# An antibody Fv against the helices and loops of an HTH cro/C1-type protein

A lone asparagine lay near the end of a helix, at a site otherwise rich in lysine, arginine and glutamate. It belonged to the target, a bacterial HTH cro/C1-type domain-containing protein, possibly represented here by only one domain. Nothing was measured in the laboratory: all structures and outcomes were computed predictions.

Target sequence: MQEIEQKYLYNISKNIKKFRENKEFSQEFLAEQVECSREFINRVENRKEDVSLKMLLKIAYFLEIQPQKFFDNVV

Starting heavy and light variable domains: VH: QVQLVQSGAEVKKPGASVKVSCKASGYDFTDYNLHWVRQAPGQGLEWMGYIYAGRDYTEYNQKFKDRVTMTRDTSTSTVYMELSSLRSEDTAVYYCARLQSASGEDAYWGQGTLVTVSS VL: DVVMTQSPLSLPVTLGQPASISCRSSQSVVNDDGDILLHWFQQRPGQSPRRLIYKASNRDSGVPDRFSGSGSGTDFTLKISRVEAEDVGVYYCSQNVNGKATFGGGTKVEIK

Structure prediction before any mutation:
Amino acid sequence: MQEIEQKYLYNISKNIKKFRENKEFSQEFLAEQVECSREFINRVENRKEDVSLKMLLKIAYFLEIQPQKFFDNVV
Amino acid sequence: QVQLVQSGAEVKKPGASVKVSCKASGYDFTDYNLHWVRQAPGQGLEWMGYIYAGRDYTEYNQKFKDRVTMTRDTSTSTVYMELSSLRSEDTAVYYCARLQSASGEDAYWGQGTLVTVSS
Amino acid sequence: DVVMTQSPLSLPVTLGQPASISCRSSQSVVNDDGDILLHWFQQRPGQSPRRLIYKASNRDSGVPDRFSGSGSGTDFTLKISRVEAEDVGVYYCSQNVNGKATFGGGTKVEIK
Repeated sequence: MQEIEQKYLYNISKNIKKFRENKEFSQEFLAEQVECSREFINRVENRKEDVSLKMLLKIAYFLEIQPQKFFDNVV
Repeated sequence: QVQLVQSGAEVKKPGASVKVSCKASGYDFTDYNLHWVRQAPGQGLEWMGYIYAGRDYTEYNQKFKDRVTMTRDTSTSTVYMELSSLRSEDTAVYYCARLQSASGEDAYWGQGTLVTVSS
Repeated sequence: DVVMTQSPLSLPVTLGQPASISCRSSQSVVNDDGDILLHWFQQRPGQSPRRLIYKASNRDSGVPDRFSGSGSGTDFTLKISRVEAEDVGVYYCSQNVNGKATFGGGTKVEIK
């Protein structure tokens, strides 16, 4: 159970960074769009903070991706 | 496998326009930027701009902003770069490229399209 | 705009010897996530460019381990530990820290 949780939390964190980079967004710019702090984005991207489903959907909206892509395996 | 295939060489007169295409395959087209980079004969690489394929959003090098238009067609996974008011200085090879820097993803370049502007 | 300055412009090298290429940026290329948005490209004669190194020190797939990148802030180096005949070409650094890319002027590596 914890293995599945660790896998998908890792995928979410890395995919947020990936798709933010794909848009050429800084952490600050993404944070401004979703109305949170840059520090929150940084902690989420480094697995030091959990992201709520609602926040994940906001991030997907501003990155213009389908939310399920956050769960895809990363290299 | 990711591929970027560009349209063929063009010969144009000064004052004309050229539209170069770049057809992408092997990845989720709408998830990435595609960049345009040109190289005049014997010269270095010059970044022209990018288009985000998921939305018709562009960033242009200021040098070209009044003459360049980038568009995309998501149904054919193709981006286009149109350069207007051509001058002899615009003679170059024009490349499209996916320059992703996220961990584990490689960069990919099209084969280049020679555009020759001569009277 | 961030100006990228490469040196040397021309680098003749003996086969099997090391080569070192310098790139300096006019301002920091470190993003607010801590990533160094400095990349290295190789263009062999008659070919499209190919990325060798991304984010200062990471090799793209298929890039031989004789290529390495290092540096920080504004001062960066690409090293080839033992130059081979296939390494002939022009090398470019680039940055994209503000969403707009710029390239260095290039360094031509040739066998002497």

Residues are numbered sequentially along each chain. The asparagine, target N22, initially met heavy CDR-H1 and CDR-H3. CDR-H2 faced target K23, E24 and E64, while light CDR-L1 covered a patch including target K17, R20 and Q27. Each variant was compared with its parent, the best design up to that point, and its mutations were discarded unless stated otherwise.

## CDR-L1 and CDR-H3 along the helix

Light D33->E sharply reduced predicted binding. The CDR-L1 aspartate had formed a salt bridge with target R20 and rested against Q27, close to the like charges of E21 and E45. The variant could not be placed reliably on the target. Since the charge was conserved, the extra methylene may have pushed the carboxylate toward those glutamates.

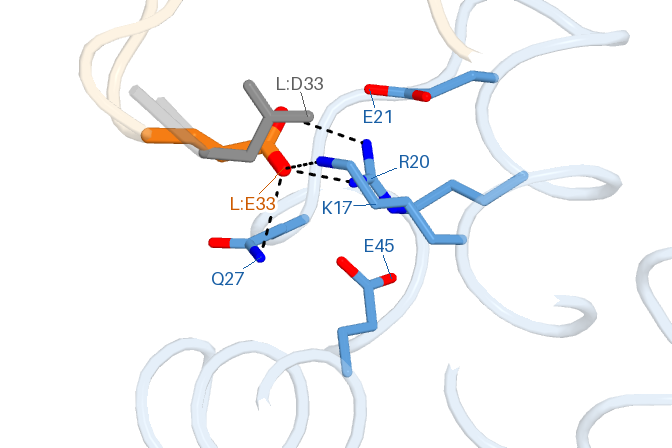
Light D33->E is shown near target R20, E21 and E45, with the old side chain gray, the new one orange and target residues blue. The close-ups each come from a single predicted structure, whose polar contacts are dashed; the text counts only contacts that most of the models share.

Heavy Q100->S, in CDR-H3, greatly improved predicted binding and was carried forward. Both side chains hydrogen-bonded to target N22, but CDR-H1 rearranged: heavy T30 and N33 gained hydrogen bonds to target K23, and heavy D31 shifted from target F19 and N22 toward I65. The shorter serine probably let the neighbouring loop settle more favourably.

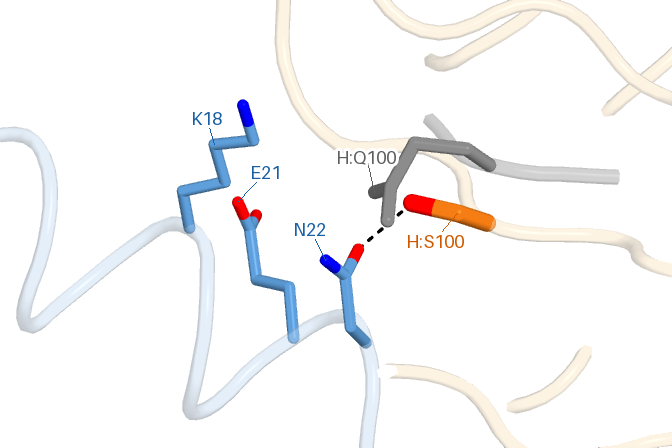
Heavy Q100->S is drawn with target K18, E21 and N22.

Next door, heavy S101->R was predicted to be neutral. Serine had no persistent contact, whereas arginine formed salt bridges with target E21 and E24. It also approached the positive target R20, and heavy A102 lost its contact with E21, so gains and costs may have cancelled.

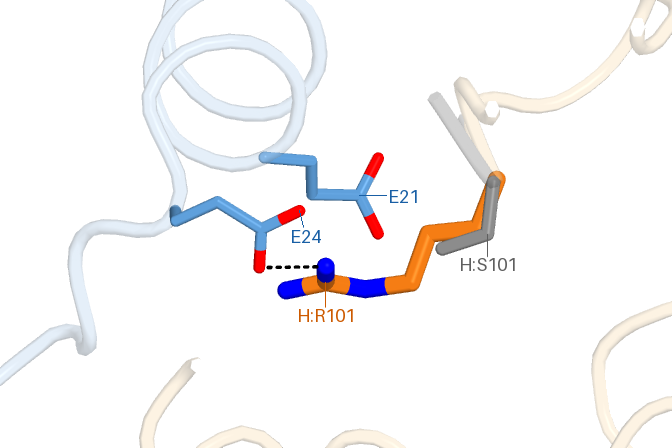
Heavy S101->R appears beside target E21 and E24.

## The heavy loops around K23, E24 and E64

Heavy Y52->S, in CDR-H2, was expected to help and entered the parent. Tyrosine had lain against target K23 and F25, while serine only grazed K23 and E64. Less contact thus came with a better prediction, suggesting that the ring had crowded this part of the interface.

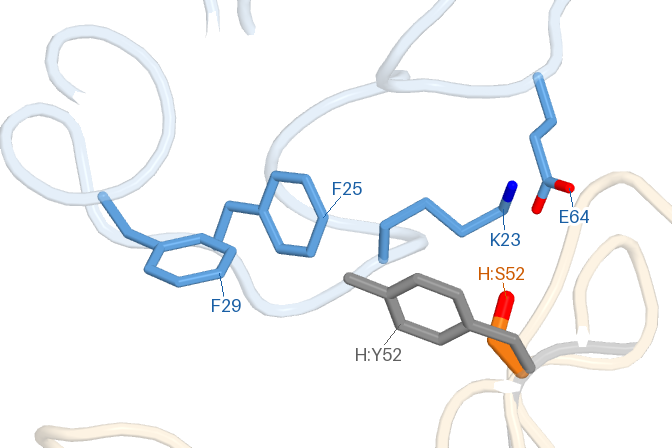
Heavy Y52->S is shown among target K23, F25 and E64.

Repeated in this new parent, heavy S101->R again left predicted binding unchanged. Arginine once more bridged to target E21 and E24 near R20, and light N96 gained a hydrogen bond to E24. The cost of removing water from charged groups may have offset these additions.

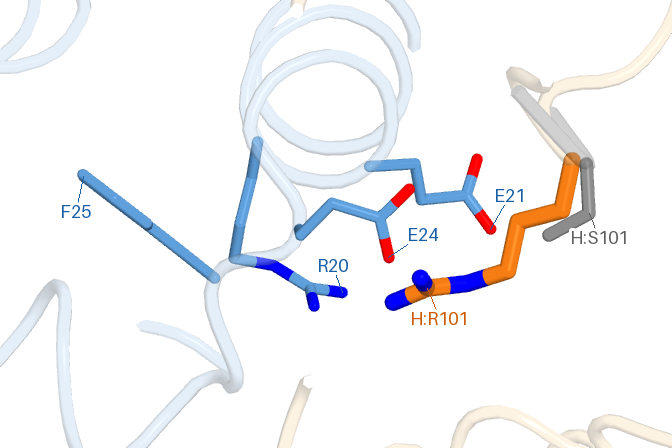
Heavy S101->R is drawn with target R20, E21 and E24.

Heavy R55->Y was predicted to be deleterious. This CDR-H2 arginine had formed a salt bridge with target E64 and a hydrogen bond to the backbone of F62. Tyrosine lost both, retained a backbone hydrogen bond to E64, and leaned on target F25 and F62. Aromatic contact was apparently a poor substitute for positive charge beside a glutamate.

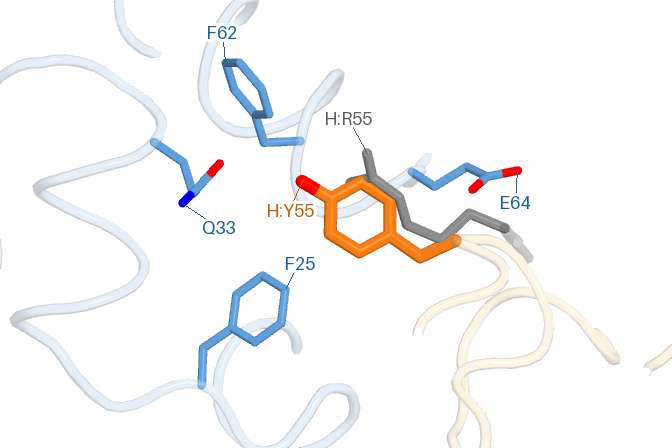
Heavy R55->Y appears with target F25, F62 and E64.

With heavy D31->H, in CDR-H1, predicted binding was unchanged. Histidine kept the contact with target I65 but gave up the salt bridge to K69. Elsewhere, heavy S52 gained a hydrogen bond to target K23 and heavy Y50 left E24. The salt bridge seemed dispensable, perhaps because heavy D28 could also pair with K69.

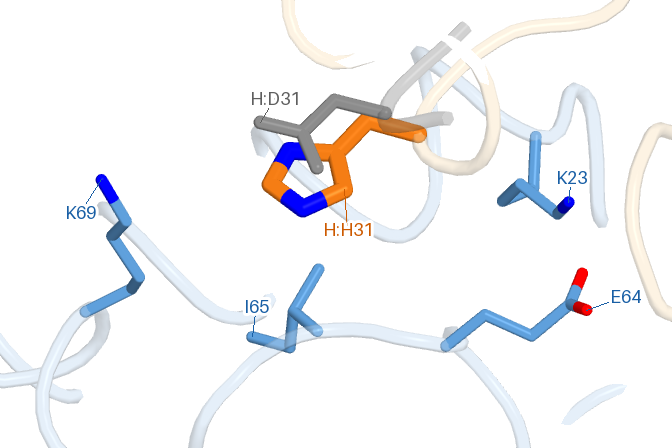
Heavy D31->H is shown near target I65 and K69.

Heavy R55->K was predicted to be neutral. Lysine stayed against target E64 and kept the backbone hydrogen bond to it, although the salt bridge and the bond to F62 disappeared. Set beside the tyrosine result, this suggested that a flexible, positive side chain mattered more than arginine's exact bonds.

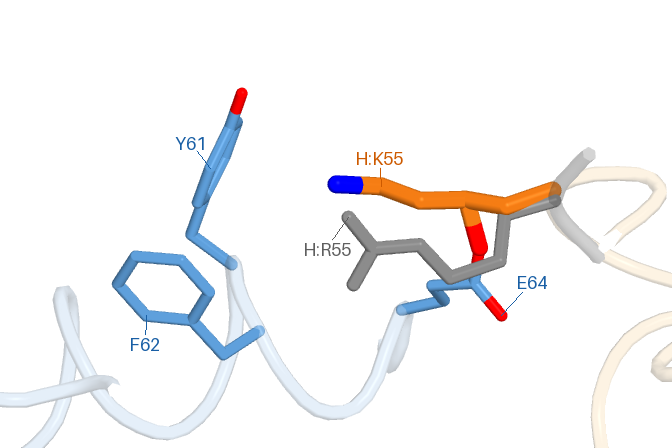
Heavy R55->K is drawn with target Y61, F62 and E64.

Together, heavy H35->Y and light K55->R were expected to hurt severely. The CDR-H1 tyrosine preserved histidine's hydrogen bond to target E24 and pressed against that residue. In CDR-L2, arginine only brushed target E21, where lysine had made a salt bridge. Heavy R55 also lost its bond to target F62, while light N96 gained one to E24. Crowding or the lost bonds could have been responsible, but neither mutation was tested alone.

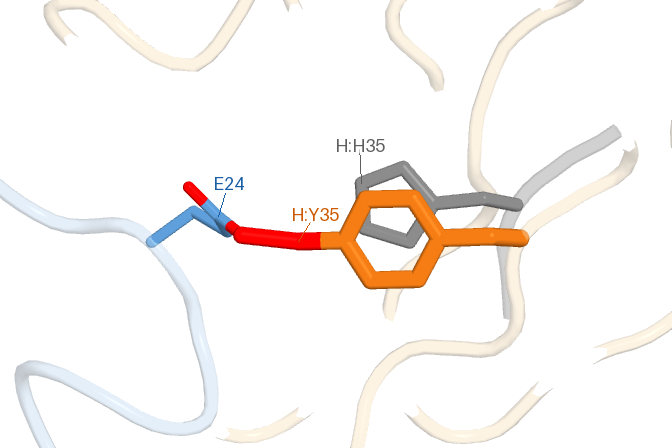
Heavy H35->Y appears beside target E24.

The pair heavy R55->F and heavy S100->Y reduced predicted binding. Phenylalanine remained against target E64 without a salt bridge. Tyrosine exchanged serine's hydrogen bond to target N22 for contact with E24, although the backbone of heavy A102 picked up N22. The result agreed with the earlier aromatic substitution at heavy 55, but the two contributions could not be separated.

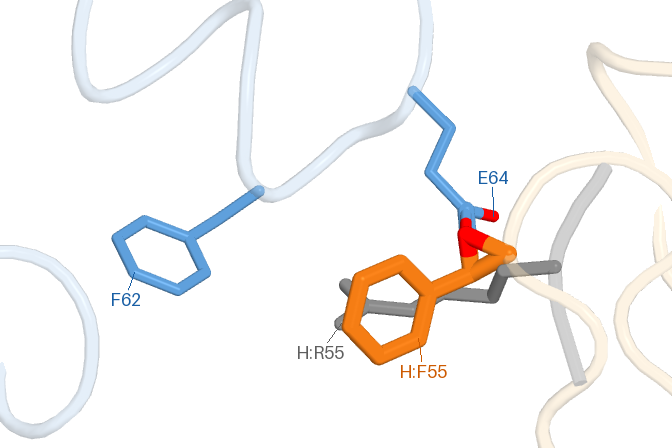
Heavy R55->F is shown with target F62 and E64.

Heavy Y32->G with heavy N33->E was predicted to be strongly deleterious. In the parent's CDR-H1, tyrosine had covered target N22, and asparagine had hydrogen-bonded to the backbone of K23. No dependable binding arrangement emerged for the variant. Losing the ring, introducing negative charge near target E24, or both might explain this.

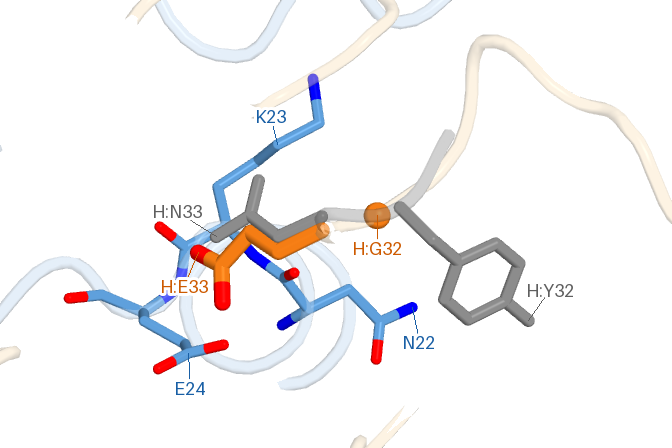
Heavy Y32->G and N33->E, laid onto the parent's pose, are drawn with target N22, K23 and E24.

## CDR-L1 at Q27 and E28

Light D32->N caused a large reduction in predicted binding. Aspartate had nestled against target S26, Q27 and R38, hydrogen-bonding to the backbone of Q27 and E28 and, through its own backbone, to R38. Asparagine made only a hydrogen bond to E28. A carboxylate accepts hydrogen bonds at both oxygens, which probably suited the target's backbone NH groups better than a neutral amide of similar size.

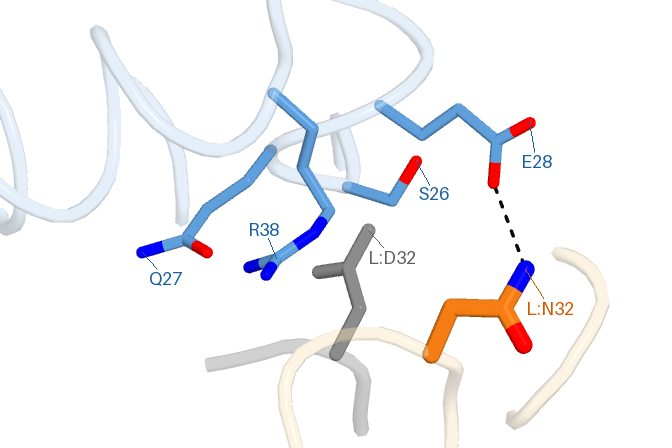
Light D32->N appears among target S26, Q27, E28 and R38.

## CDR-H2 and the tip of CDR-H3

Heavy D56->G and heavy Y57->R together improved predicted binding, and both were retained. Neither original CDR-H2 residue had a lasting target contact, nor did the glycine. Arginine reached the backbone of target K23 with a hydrogen bond and lay against F25. Heavy S52 now bonded to target E64, and heavy R55 moved from target F62 to Y61. The new contacts, greater loop flexibility or a more positive charge near E64 could each have contributed.

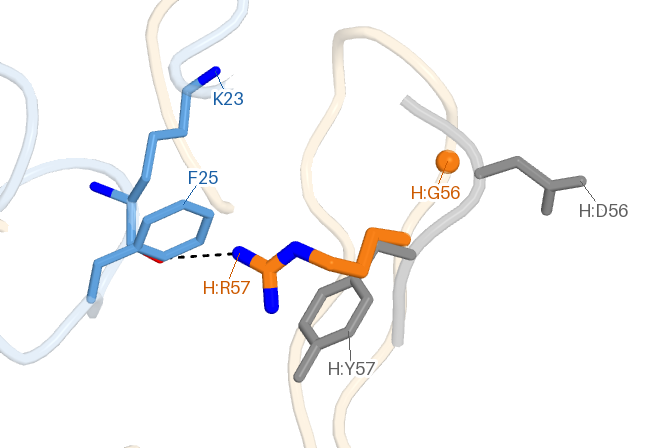
Heavy D56->G and Y57->R are shown with target K23 and F25.

Predicted binding was unchanged by heavy S52->Q. Glutamine lost serine's hydrogen bond to target E64 and only skimmed K23, F25 and E64, while heavy R57 lost its contacts with K23 and F25. Those interactions therefore seemed inessential, and the position apparently tolerated a longer side chain if it was flexible.

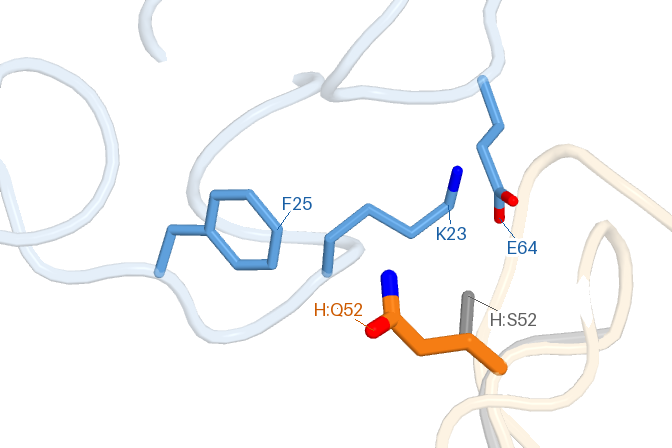
Heavy S52->Q is drawn near target K23, F25 and E64.

Heavy G54->T was expected to hurt. Glycine had scarcely met target E64, whereas threonine sat against it, and heavy D31 regained contact with target F19 and K69. These added contacts did not explain the decline. A branched residue may have strained a CDR-H2 turn that favoured glycine.

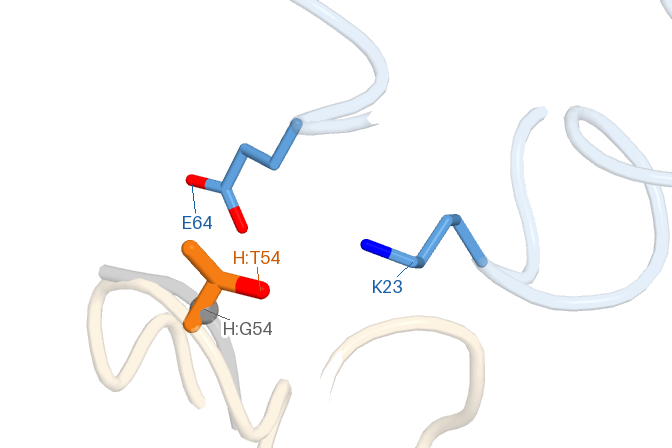
Heavy G54->T appears with target K23 and E64.

At the tip of CDR-H3, heavy S103->P was predicted to be neutral. Both residues made only glancing contact with target E21, and light D33 gained close contact with R20. This peripheral position seemed able to accept a more rigid backbone.

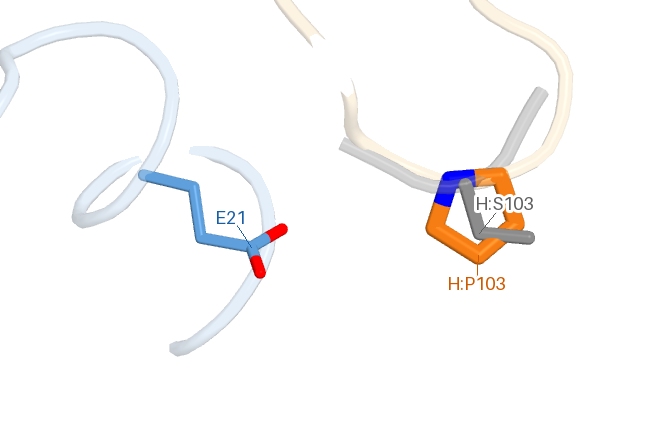
Heavy S103->P is shown beside target E21.

The reversion heavy S52->Y markedly reduced predicted binding. In place of serine's bond to target E64, tyrosine lodged against K23 and E64 and hydrogen-bonded to K23 and the backbone of L63. However, heavy T30 lost its bond to target K23, and heavy R55 left Y61. The rigid ring probably made its contacts at the expense of the surrounding loops.

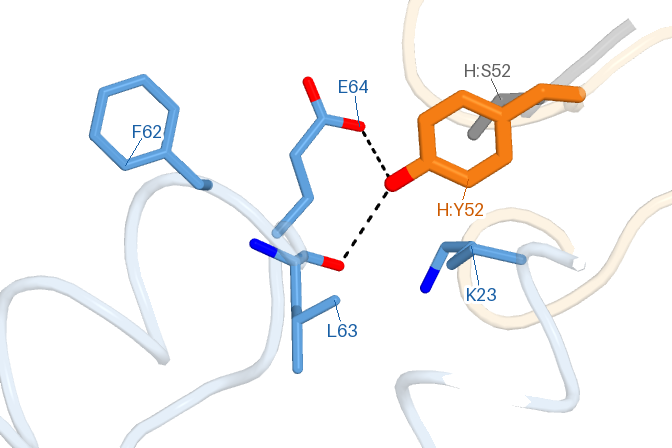
Heavy S52->Y is drawn among target K23, L63 and E64.

Combining heavy S52->Y with heavy S100->Q was likewise predicted to be highly deleterious. Tyrosine again wedged against target K23 and E64, and glutamine failed to keep serine's hydrogen bond to N22. Heavy T30, D31 and A102 lost contacts with target K23, I65 and E21, respectively. Tyrosine alone had already produced a large decline, so glutamine's share remained uncertain.

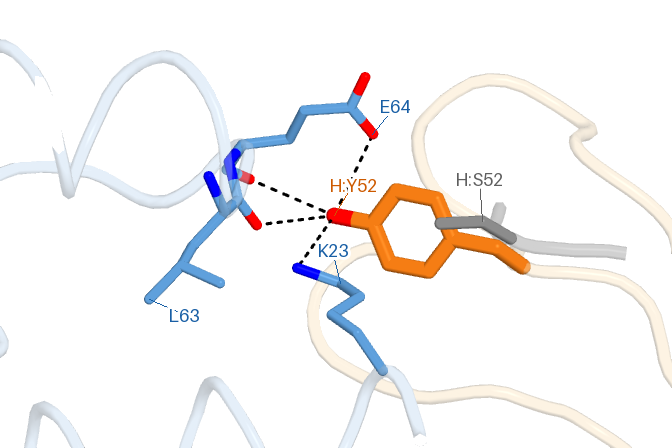
Heavy S52->Y, from the double variant, appears with target K23, L63 and E64.

## The interface as a whole

The best design carried heavy Y52->S, D56->G, Y57->R and Q100->S, with the light chain unaltered. Its predicted binding was greatly improved over the start, and its interface was modelled with confidence.

Final sequences: VH: QVQLVQSGAEVKKPGASVKVSCKASGYDFTDYNLHWVRQAPGQGLEWMGYISAGRGRTEYNQKFKDRVTMTRDTSTSTVYMELSSLRSEDTAVYYCARLSSASGEDAYWGQGTLVTVSS VL: DVVMTQSPLSLPVTLGQPASISCRSSQSVVNDDGDILLHWFQQRPGQSPRRLIYKASNRDSGVPDRFSGSGSGTDFTLKISRVEAEDVGVYYCSQNVNGKATFGGGTKVEIK

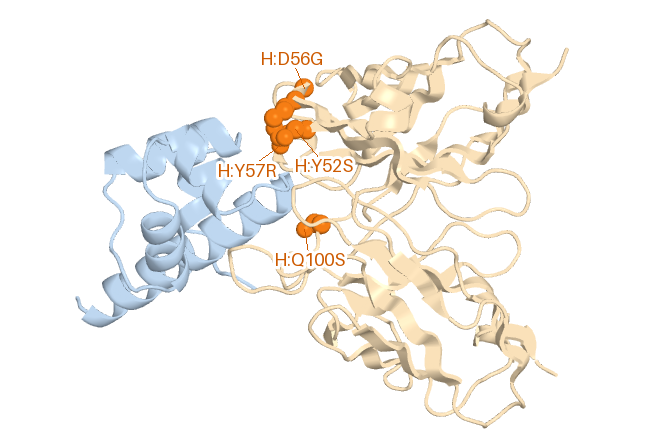
The whole final complex is shown with the target pale blue, the binder pale orange and the side chains that differ from the start as orange spheres.

On the light chain, the predictions favoured aspartate at 32, against the backbone of target Q27 and E28, and at 33, beside target K17 and R20. Even conservative replacements were costly. On the heavy chain, they favoured a small polar serine at 100, facing target N22, and retention of the Y32 and N33 pair over target N22 and K23. Heavy H35 and light K55 were also best left alone, though tested only together.

Around target E64, the predictions favoured serine or glutamine at heavy 52, glycine at 54, arginine or lysine at 55, and the G56 and R57 pair. Heavy 31, 101 and 103 tolerated the substitutions tried without predicted gain. The changes to avoid were aromatic rings at heavy 52 or 55 and threonine at heavy 54. Overall, the modelled site preferred precisely fitted aspartates on one side and an uncrowded, positive loop on the other, and additional contacts alone were no guide to improvement.